# Side-chain substitutions in a minibinder against glycine cleavage system H protein

A site that places exposed hydrophobic side chains next to carboxylates poses a double problem: a binder has to cover nonpolar surface without leaving the neighbouring charges cut off from water and unpaired. The glycine cleavage system H protein from Agaricomycetes presents such a site, here to a helical minibinder of 89 residues.

Target sequence: MFSVLRQVSRTGSFRPRYTEAHEAISFDDSSKLGTVYITDYAQSSLGDVVFVELAKVGEKVEKGDNIGAVESVKAASDIYAPVSGVVKEINEALNSQPGLLNKSPEDKGWLCKIEVSDPSEVESLMTEEQYVEHCKCPGA

Starting binder: SVDFDELLEMDDKEFVKFFKDNVPKFVKTLREKSNKELLDTLKKLKKIYDKKKDGVDEDYMKLFKRVGYRVFKRRDPKLGEKFLEEFNQ

In silico complex, binder last:
């Protein structure tokens, strides 16, 4: 009973927020962690991912810092921190299964979890609607 | 870890299958090499590719060249251009 009420009032993942470089972050109030991933648009544009450079646990990052990279057969892309904070977790499965970024970019292919130092930075990122519009005019 | 010298001993059929099955391992291995080892390995891969290219999409050699370039450039911006000069010889 009590847990159901909490789910209704404070349920689930924060709506994802997006960067112009196709990173997304899903902030969880209860853990204070933002889960960082690349979008389905990004993985589709990259093609077959063959390597992921991950951030380091304990690394302090500022919004816009280079925190990793993705190499695909046809392209490469750097990963930038969408928010400032401290890297608390990395998805080590990507070391042996980089193709998770293609198969499940927005779920099993998460990159890292950042303990967000300033939640207002999350609110300043693009909403899903703004991101969809961004993808219609990429890199012009 | 991948032994690139063993690639030279494979027949063409063995090479193509092994190569395609292990692209992620090749990329990881290249990123771990020293500057001299990286350049030497990329030159060996180019010779193998030139010999066997009918079985291997050119995009893979472009991938390895790009990986090498990005590794060298990250270590020192001038090394990226030097790599391109030496590799294309």
């Amino acid at each position: 009973m009590f847990s159901v009420l909490r789910q209704v009032s404070r349920t689930g993942s924060f709506r994802p927020r997006y960067t112009e470089a196709h990173e997304a972050i899903s902030f969880d109030d209860s853990s204070k962690l933002g889960t960082v991933y690349i979008t389905d648009y990004a993985q589709s544009s990259l093609g077959d991912v063959v390597f992921v450079e991950l951030a380091k646990v304990g690394e302090k990052v500022e919004k816009g810092d280079n925190i990793g990279a993705v190499e695909s057969v046809k392209a490469a892309s750097d990963i930038y921190a969408p928010v400032s904070g401290v890297v608390k977790e990395i998805n080590e499965a990507l070391n042996s299964q980089p193709g998770l970024l293609n198969k499940s970019p927005e779920d099993k292919g998460w990159l890292c979890k950042i303990e967000v130092s300033d939640p207002s930075e999350v609110e300043s990122l693009m909403t899903e609607e703004q991101y969809v519009e961004h993808c219609k005019c990429p890199g012009a | 870890s991948v032994d690139f010298d063993e690639l030279l001993e494979m027949d063409d059929k063995e090479f193509v299958k092994f190569f395609k099955d292990n692209v992620p391992k090749f990329v990881k291995t290249l990123r771990e090499k020293s500057n001299k080892e990286l350049l030497d390995t990329l030159k060996k891969l180019k010779k193998i590719y030139d010999k066997k290219k009918d079985g291997v999409d050119e995009d893979y050699m472009k991938l390895f060249k790009r990986v090498g370039y990005r590794v060298f450039k990250r270590r020192d911006p001038k090394l990226g251009e030097k790599f391109l000069e030496e590799f294309n010889q």

All structures and binding changes are computed predictions, not measurements.

Initially, binder helix 2 rests V23 and P24 on target V50, P24 also on target P98, and V27, K28 and R31 on target F51. From helix 4, Y60 and L63 cover target V73. Binder R31, R66, R70 and R74 form salt bridges within the target's acidic cluster of E53, E71 and D78. Each trial makes substitutions in the current lead, beginning with this design.

## Trial 1: Y60I+L63V

With Y60I+L63V, predicted binding to the target gets far worse. In the current lead, binder Y60 and L63 both lie against target V73, and L63 also reaches target V50. The variant cannot be placed reliably. Both replacements are hydrophobic but smaller and β-branched, so lost reach or a less stable helix may be responsible. The pair is dropped.

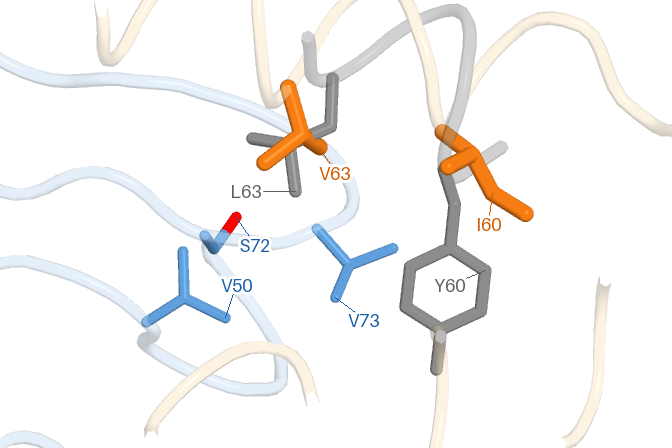
Y60I+L63V beside target V50, S72 and V73, with old side chains in gray, new ones in orange and target residues in blue. Here and below, any dashes link polar atoms that lie close in one sampled model; the description keeps to bonds found in a majority of the models.

## Trial 2: R31Q+L63Y

With R31Q+L63Y, the binder is expected to bind much less tightly. Binder R31 lies on target F51 and pairs with E53 and E71, salt bridges that neutral glutamine cannot make. Tyrosine may also crowd the space that binder L63 fills beside target V50 and V73. No dependable binding geometry emerges to separate these possibilities, and the current lead stays.

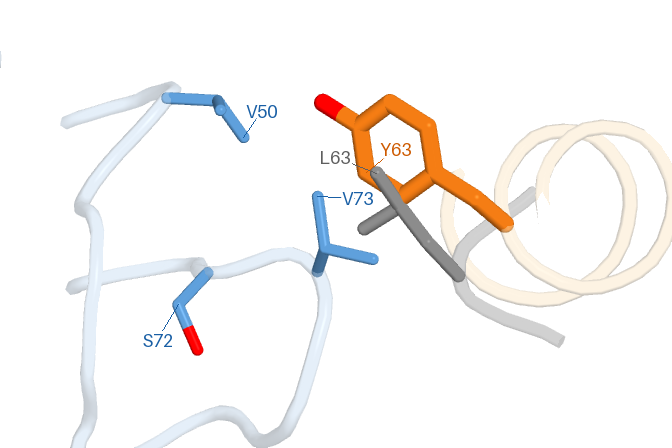
L63Y with target V50, S72 and V73.

## Trial 3: D59N+R74K

Benchmarked against the current lead, the D59N+R74K variant ranks about equally for predicted binding. Binder position 59 only grazes target V73, with or without its charge. At binder position 74, lysine keeps the salt bridge to target E53 but loses the one to D78, which suggests that this second pairing is dispensable. Neither substitution is kept.

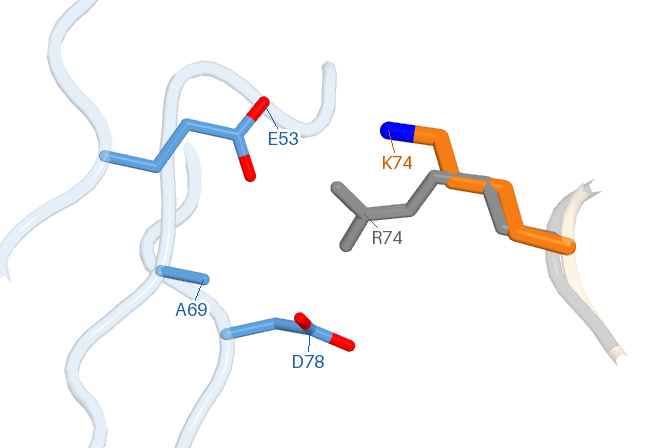
R74K with target E53, A69 and D78.

## Trial 4: P24L+R70F

P24L+R70F is predicted to render the binder far less potent at binding the target. Binder P24 fits against target V50 and P98, while binder R70 bridges target E71 and D78. Phenylalanine would put an uncharged ring beside those carboxylates, and leucine needs more room than proline. Either could explain why the variant, which is discarded, finds no convincing position.

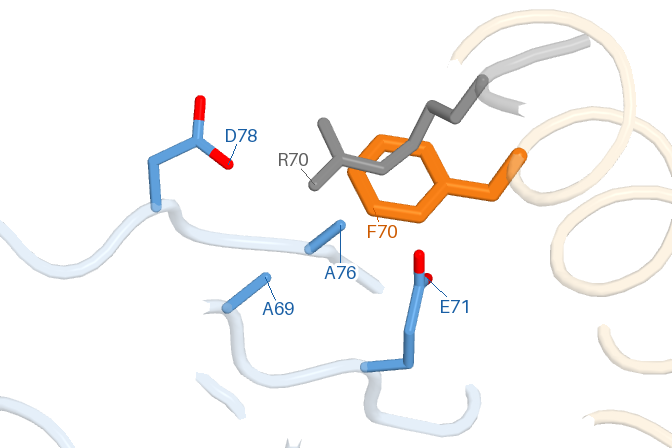
R70F, with the variant laid onto the earlier pose, near target A69, E71, A76 and D78.

## Trial 5: P24F+R66I

When it comes to P24F+R66I, modelled binding gets much worse. Binder R66 pairs with target E71 and hydrogen bonds to the target backbone at S72, V73 and A75, none of which an isoleucine side chain can do. Phenylalanine meanwhile adds bulk near target V50 and P98. The complex becomes too uncertain to show which matters more, and the current lead stands.

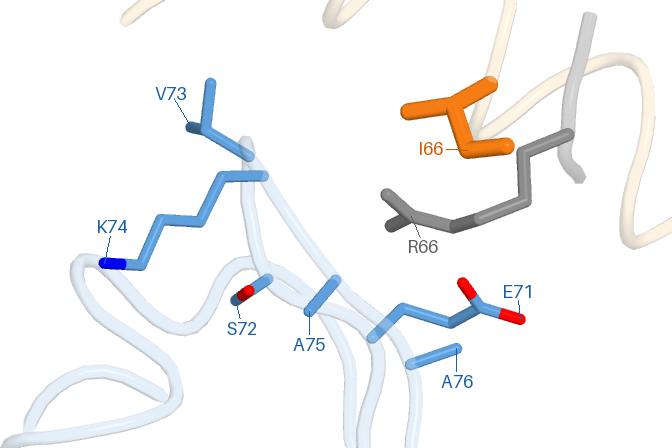
R66I, with the variant laid onto the earlier pose, beside target residues E71 through A76.

## Trial 6: F26M+K28S

With F26M+K28S, the binder is expected to bind about as tightly as before. Binder position 26 has no lasting contact with the target in either form, and serine at 28 still meets target F51. The length and charge of lysine therefore seem unnecessary there. The pair is not carried forward.

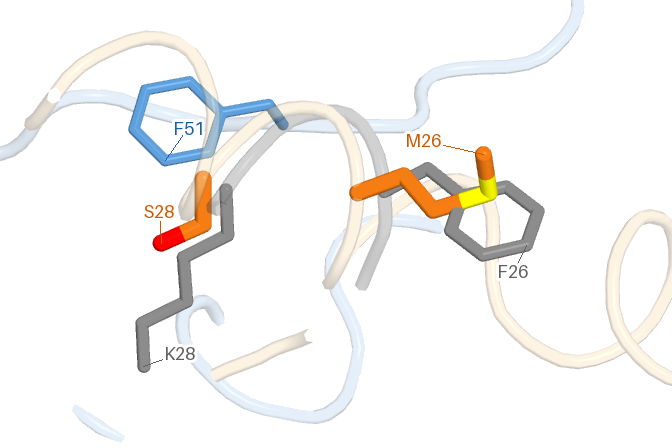
F26M+K28S with target F51.

## Trial 7: R31E+R70N

Against the current lead, the R31E+R70N variant ranks lower for predicted binding. Binder E31 loses the arginine's contacts with target F51, E53 and E71, and binder N70 offers a hydrogen bond to target E71 in place of salt bridges. Binder R74 also releases target D78, although binder K20 gains a salt bridge to target D48. Less positive charge facing the acidic cluster is a plausible cause. The variant is set aside.

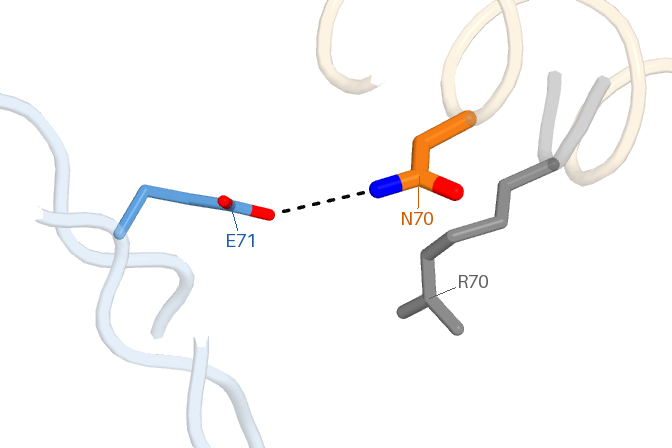
R70N near target E71, with the old binder laid onto the new pose.

## Trial 8: K20V+R74H

K20V+R74H is predicted to make the binder more potent than the current lead at binding the target. Binder V20 brushes target V50, where lysine had no steady contact, and binder H74 gives up the salt bridges to target E53 and D78 for a light touch on E53. Target F51 now meets binder V23 and P24 instead of K28 and R31. The gain may reflect this reseating, but neither substitution can be credited alone. The variant becomes the current lead.

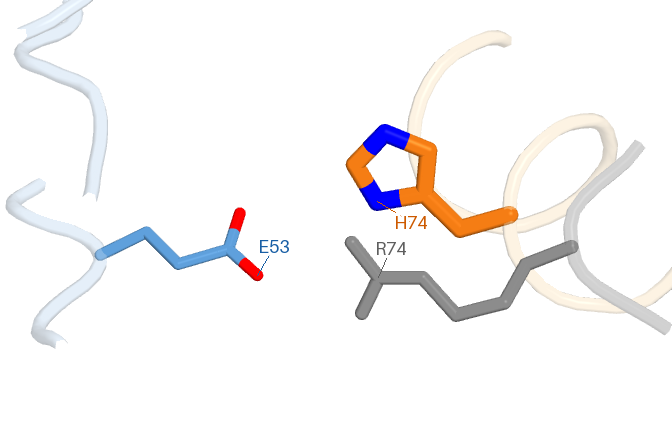
R74H near target E53, with the old binder laid onto the new pose.

## Trial 9: R66K+R70Y

For R66K+R70Y, computed binding gets far worse. In the current lead, binder R66 holds target E71 and the backbone of S72 and A75, while binder R70 pairs with target E53 and E71. Lysine keeps the charge but lacks arginine's planar array of hydrogen bond donors, and tyrosine is neutral. Either loss may underlie the lack of a reliable docking position, and both substitutions are dropped.

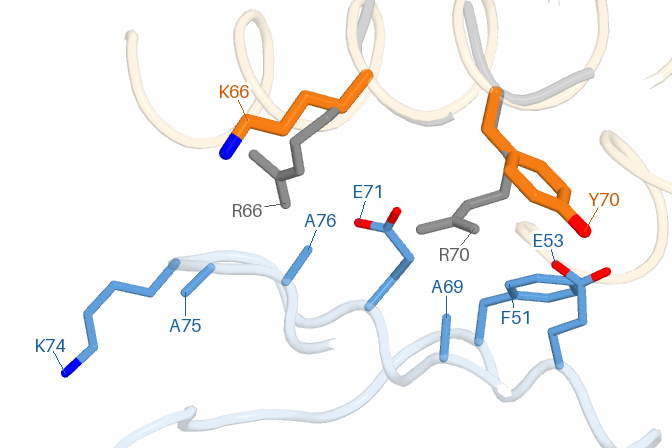
R66K+R70Y, laid onto the earlier pose, with target F51, E53, A69, E71, K74, A75 and A76.

## Trial 10: L63M+R66L

With L63M+R66L, the binder is expected to bind far less tightly. Methionine is a fairly conservative replacement for binder L63 against target V50, whereas leucine at 66 cannot pair with target E71 or reproduce arginine's hydrogen bonds to the adjoining loop. R66L is thus the likelier cause, though it is not tested alone and the variant's placement is uncertain. The current lead is retained.

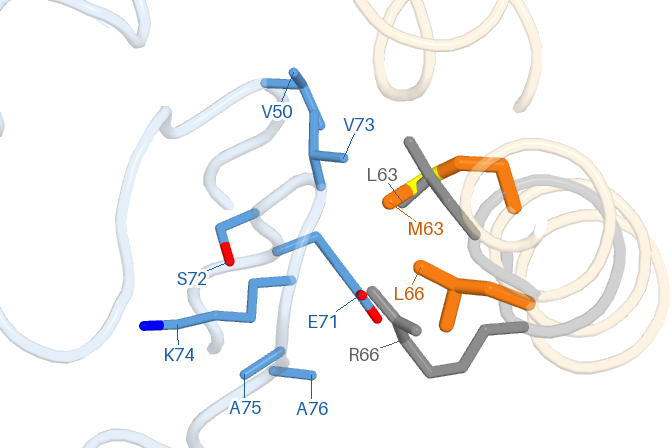
L63M+R66L, laid onto the earlier pose, with target V50 and E71 through A76.

## Trial 11: L42A+K65V

Benchmarked against the current lead, the L42A+K65V variant ranks higher for predicted binding. Neither binder position, 42 in helix 3 or 65 in helix 4, steadily touches the target before or after. Elsewhere, binder V20 gains packing on target V73, binder P24 meets target S96, and binder R31 trades its salt bridge with target E53 for a hydrogen bond to N95. Binder V23 and P24 leave target F51. An indirect effect on how the helices sit is possible, but the contacts do not establish it. Both substitutions join the current lead.

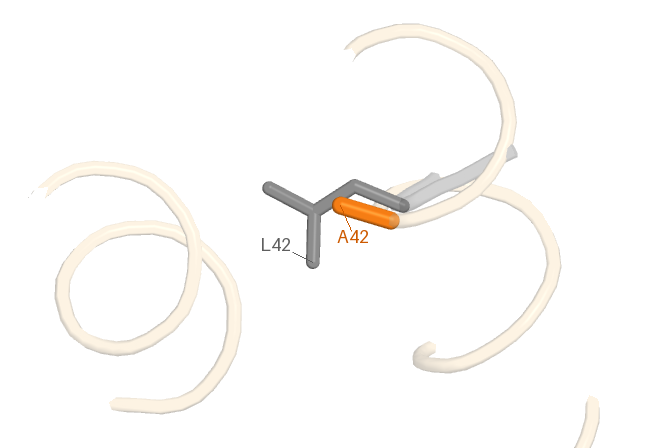
L42A, with the old binder laid onto the new pose and no target residue close enough to draw.

## Trial 12: V27F+D59Y

V27F+D59Y is predicted to leave the binder much less potent at binding the target. Binder V27 already sits against target F51, and binder D59 skims target V73. Aromatic rings add considerable volume at both positions, so crowding, perhaps mainly at 27, could explain the absence of a well-defined complex. The pair is discarded.

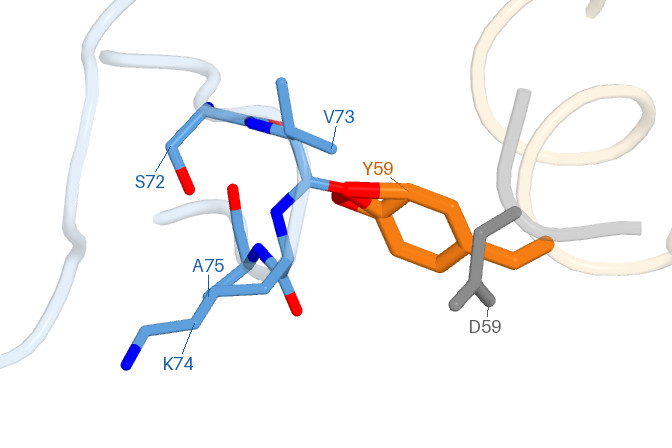
D59Y with target S72, V73, K74 and A75.

## Trial 13: K44I+D59S

When it comes to K44I+D59S, predicted binding stays about where it was. Binder position 44, in helix 3, makes no sustained target contact, and serine at 59 grazes target V73 as aspartate does. Together with the earlier asparagine variant, this suggests that binder position 59 does not need its charge. The current lead is unchanged.

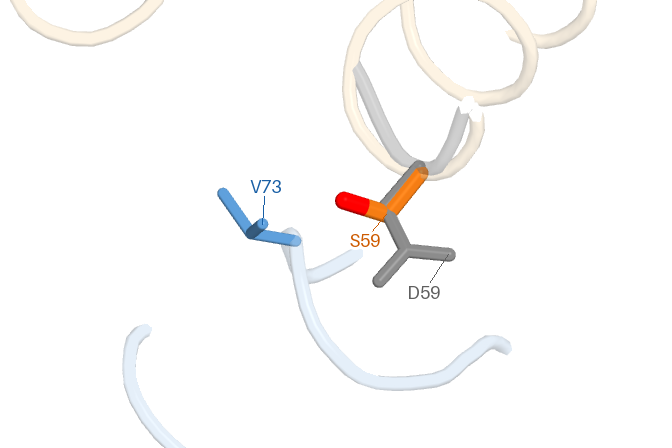
D59S with target V73.

## Trial 14: K52H+H74K

With K52H+H74K, the binder is expected to bind less tightly. In the current lead, binder H74 now lies against target E53 and K56, hydrogen bonds to the backbone of L54, and bonds through its own backbone to K56. Lysine makes a salt bridge to target E53 but loses the L54 and K56 contacts, while the binder's recently gained contacts at V20, P24 and R31 also disappear. Histidine appears to suit this spot better, although K52H, which has no steady target contact, may contribute. Neither is kept.

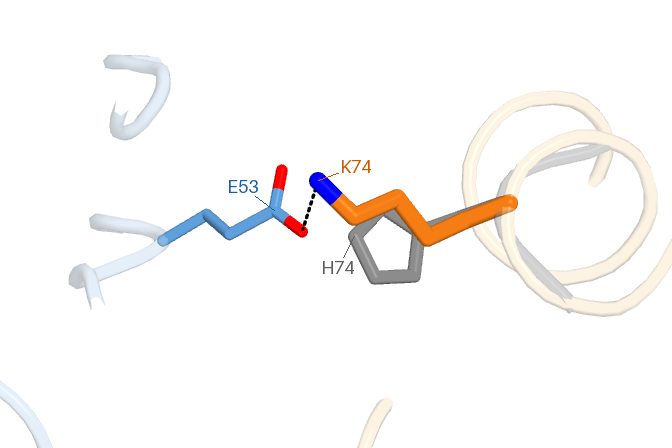
H74K near target E53, with the old binder laid onto the new pose.

## Trial 15: E6K+K52H

Compared with the current lead, the E6K+K52H variant ranks far lower for predicted binding. Binder positions 6 and 52, in helices 1 and 3, lack persistent target contacts in both designs, so the contacts do not explain the result. K52H is common to this loss and the previous one, which cautions against blaming H74K alone. The current lead stays.

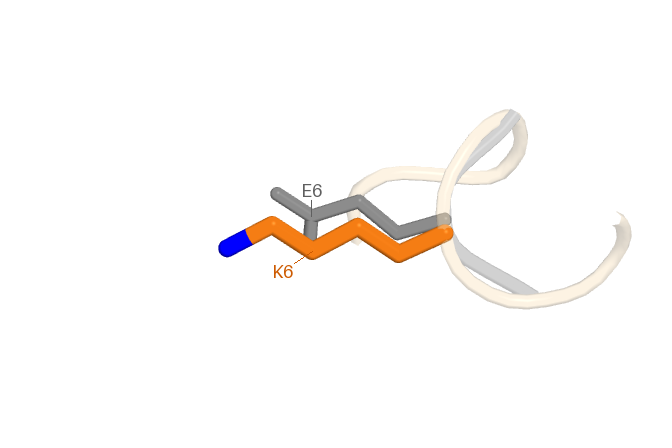
E6K, with no target residue close enough to draw.

## Trial 16: K47R+R70L

K47R+R70L is predicted to render the binder far less potent than the current lead at binding the target. Binder R70 stretches across target F51, E53, A69 and E71 and forms salt bridges with E53, E71 and D78. Leucine retains only the contact with target F51. Since binder position 47 does not engage the target with either side chain, the lost charge and reach at 70 are the probable cause. The variant is dropped.

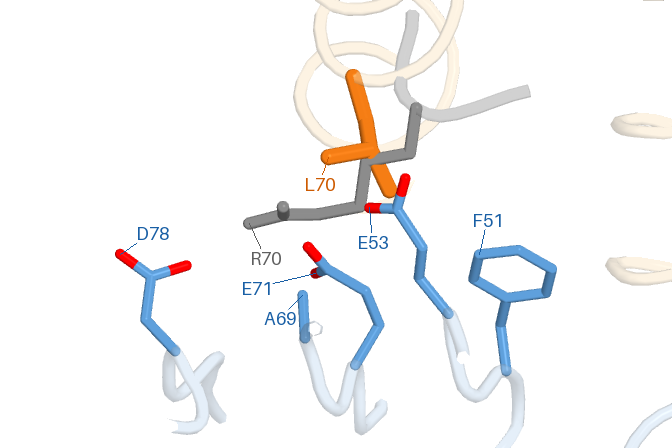
R70L with target F51, E53, A69, E71 and D78.

## The final design: K20V+L42A+K65V+R74H

The best design comes from trial 11 and ranks far above the start for predicted binding, with a confidently modelled interface.

Final binder: SVDFDELLEMDDKEFVKFFVDNVPKFVKTLREKSNKELLDTAKKLKKIYDKKKDGVDEDYMKLFVRVGYRVFKHRDPKLGEKFLEEFNQ

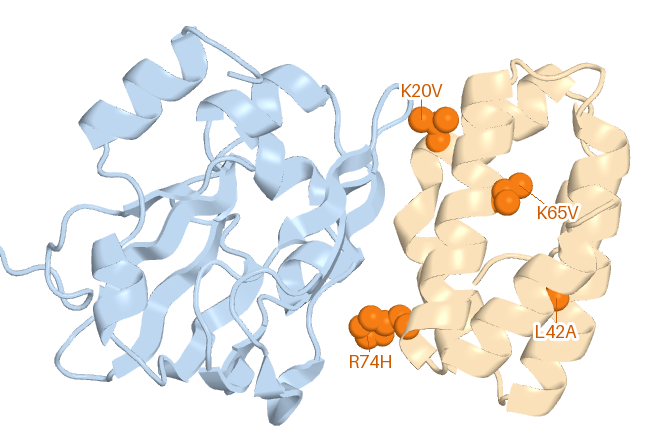
The whole final complex, with the target in pale blue, the binder in pale orange and side chains that differ from the start as orange spheres.

The predictions favor a binder that meets the target's acidic cluster with arginines at 66 and 70. Every variant replacing either fares worse, though always alongside another substitution. The same holds for binder R31, which finally hydrogen bonds to target N95. At binder position 74, histidine appears preferable to arginine or lysine, plausibly because it can fit against target E53 and K56 and reach the backbone of L54.

On the nonpolar surface, the predictions favor compact binder side chains: V23 on target V50, P24 on target S96 and P98, and V27, V67 and V71 around target F51. Binder V20, Y60 and L63 cover target V73. Small polar residues seem tolerated at binder positions 28 and 59, and positions outside the interface can still matter. The changes to avoid, as far as paired substitutions can show, are added bulk at binder positions 24 and 27, reshaping Y60 or L63, and removing the arginines at 31, 66 and 70.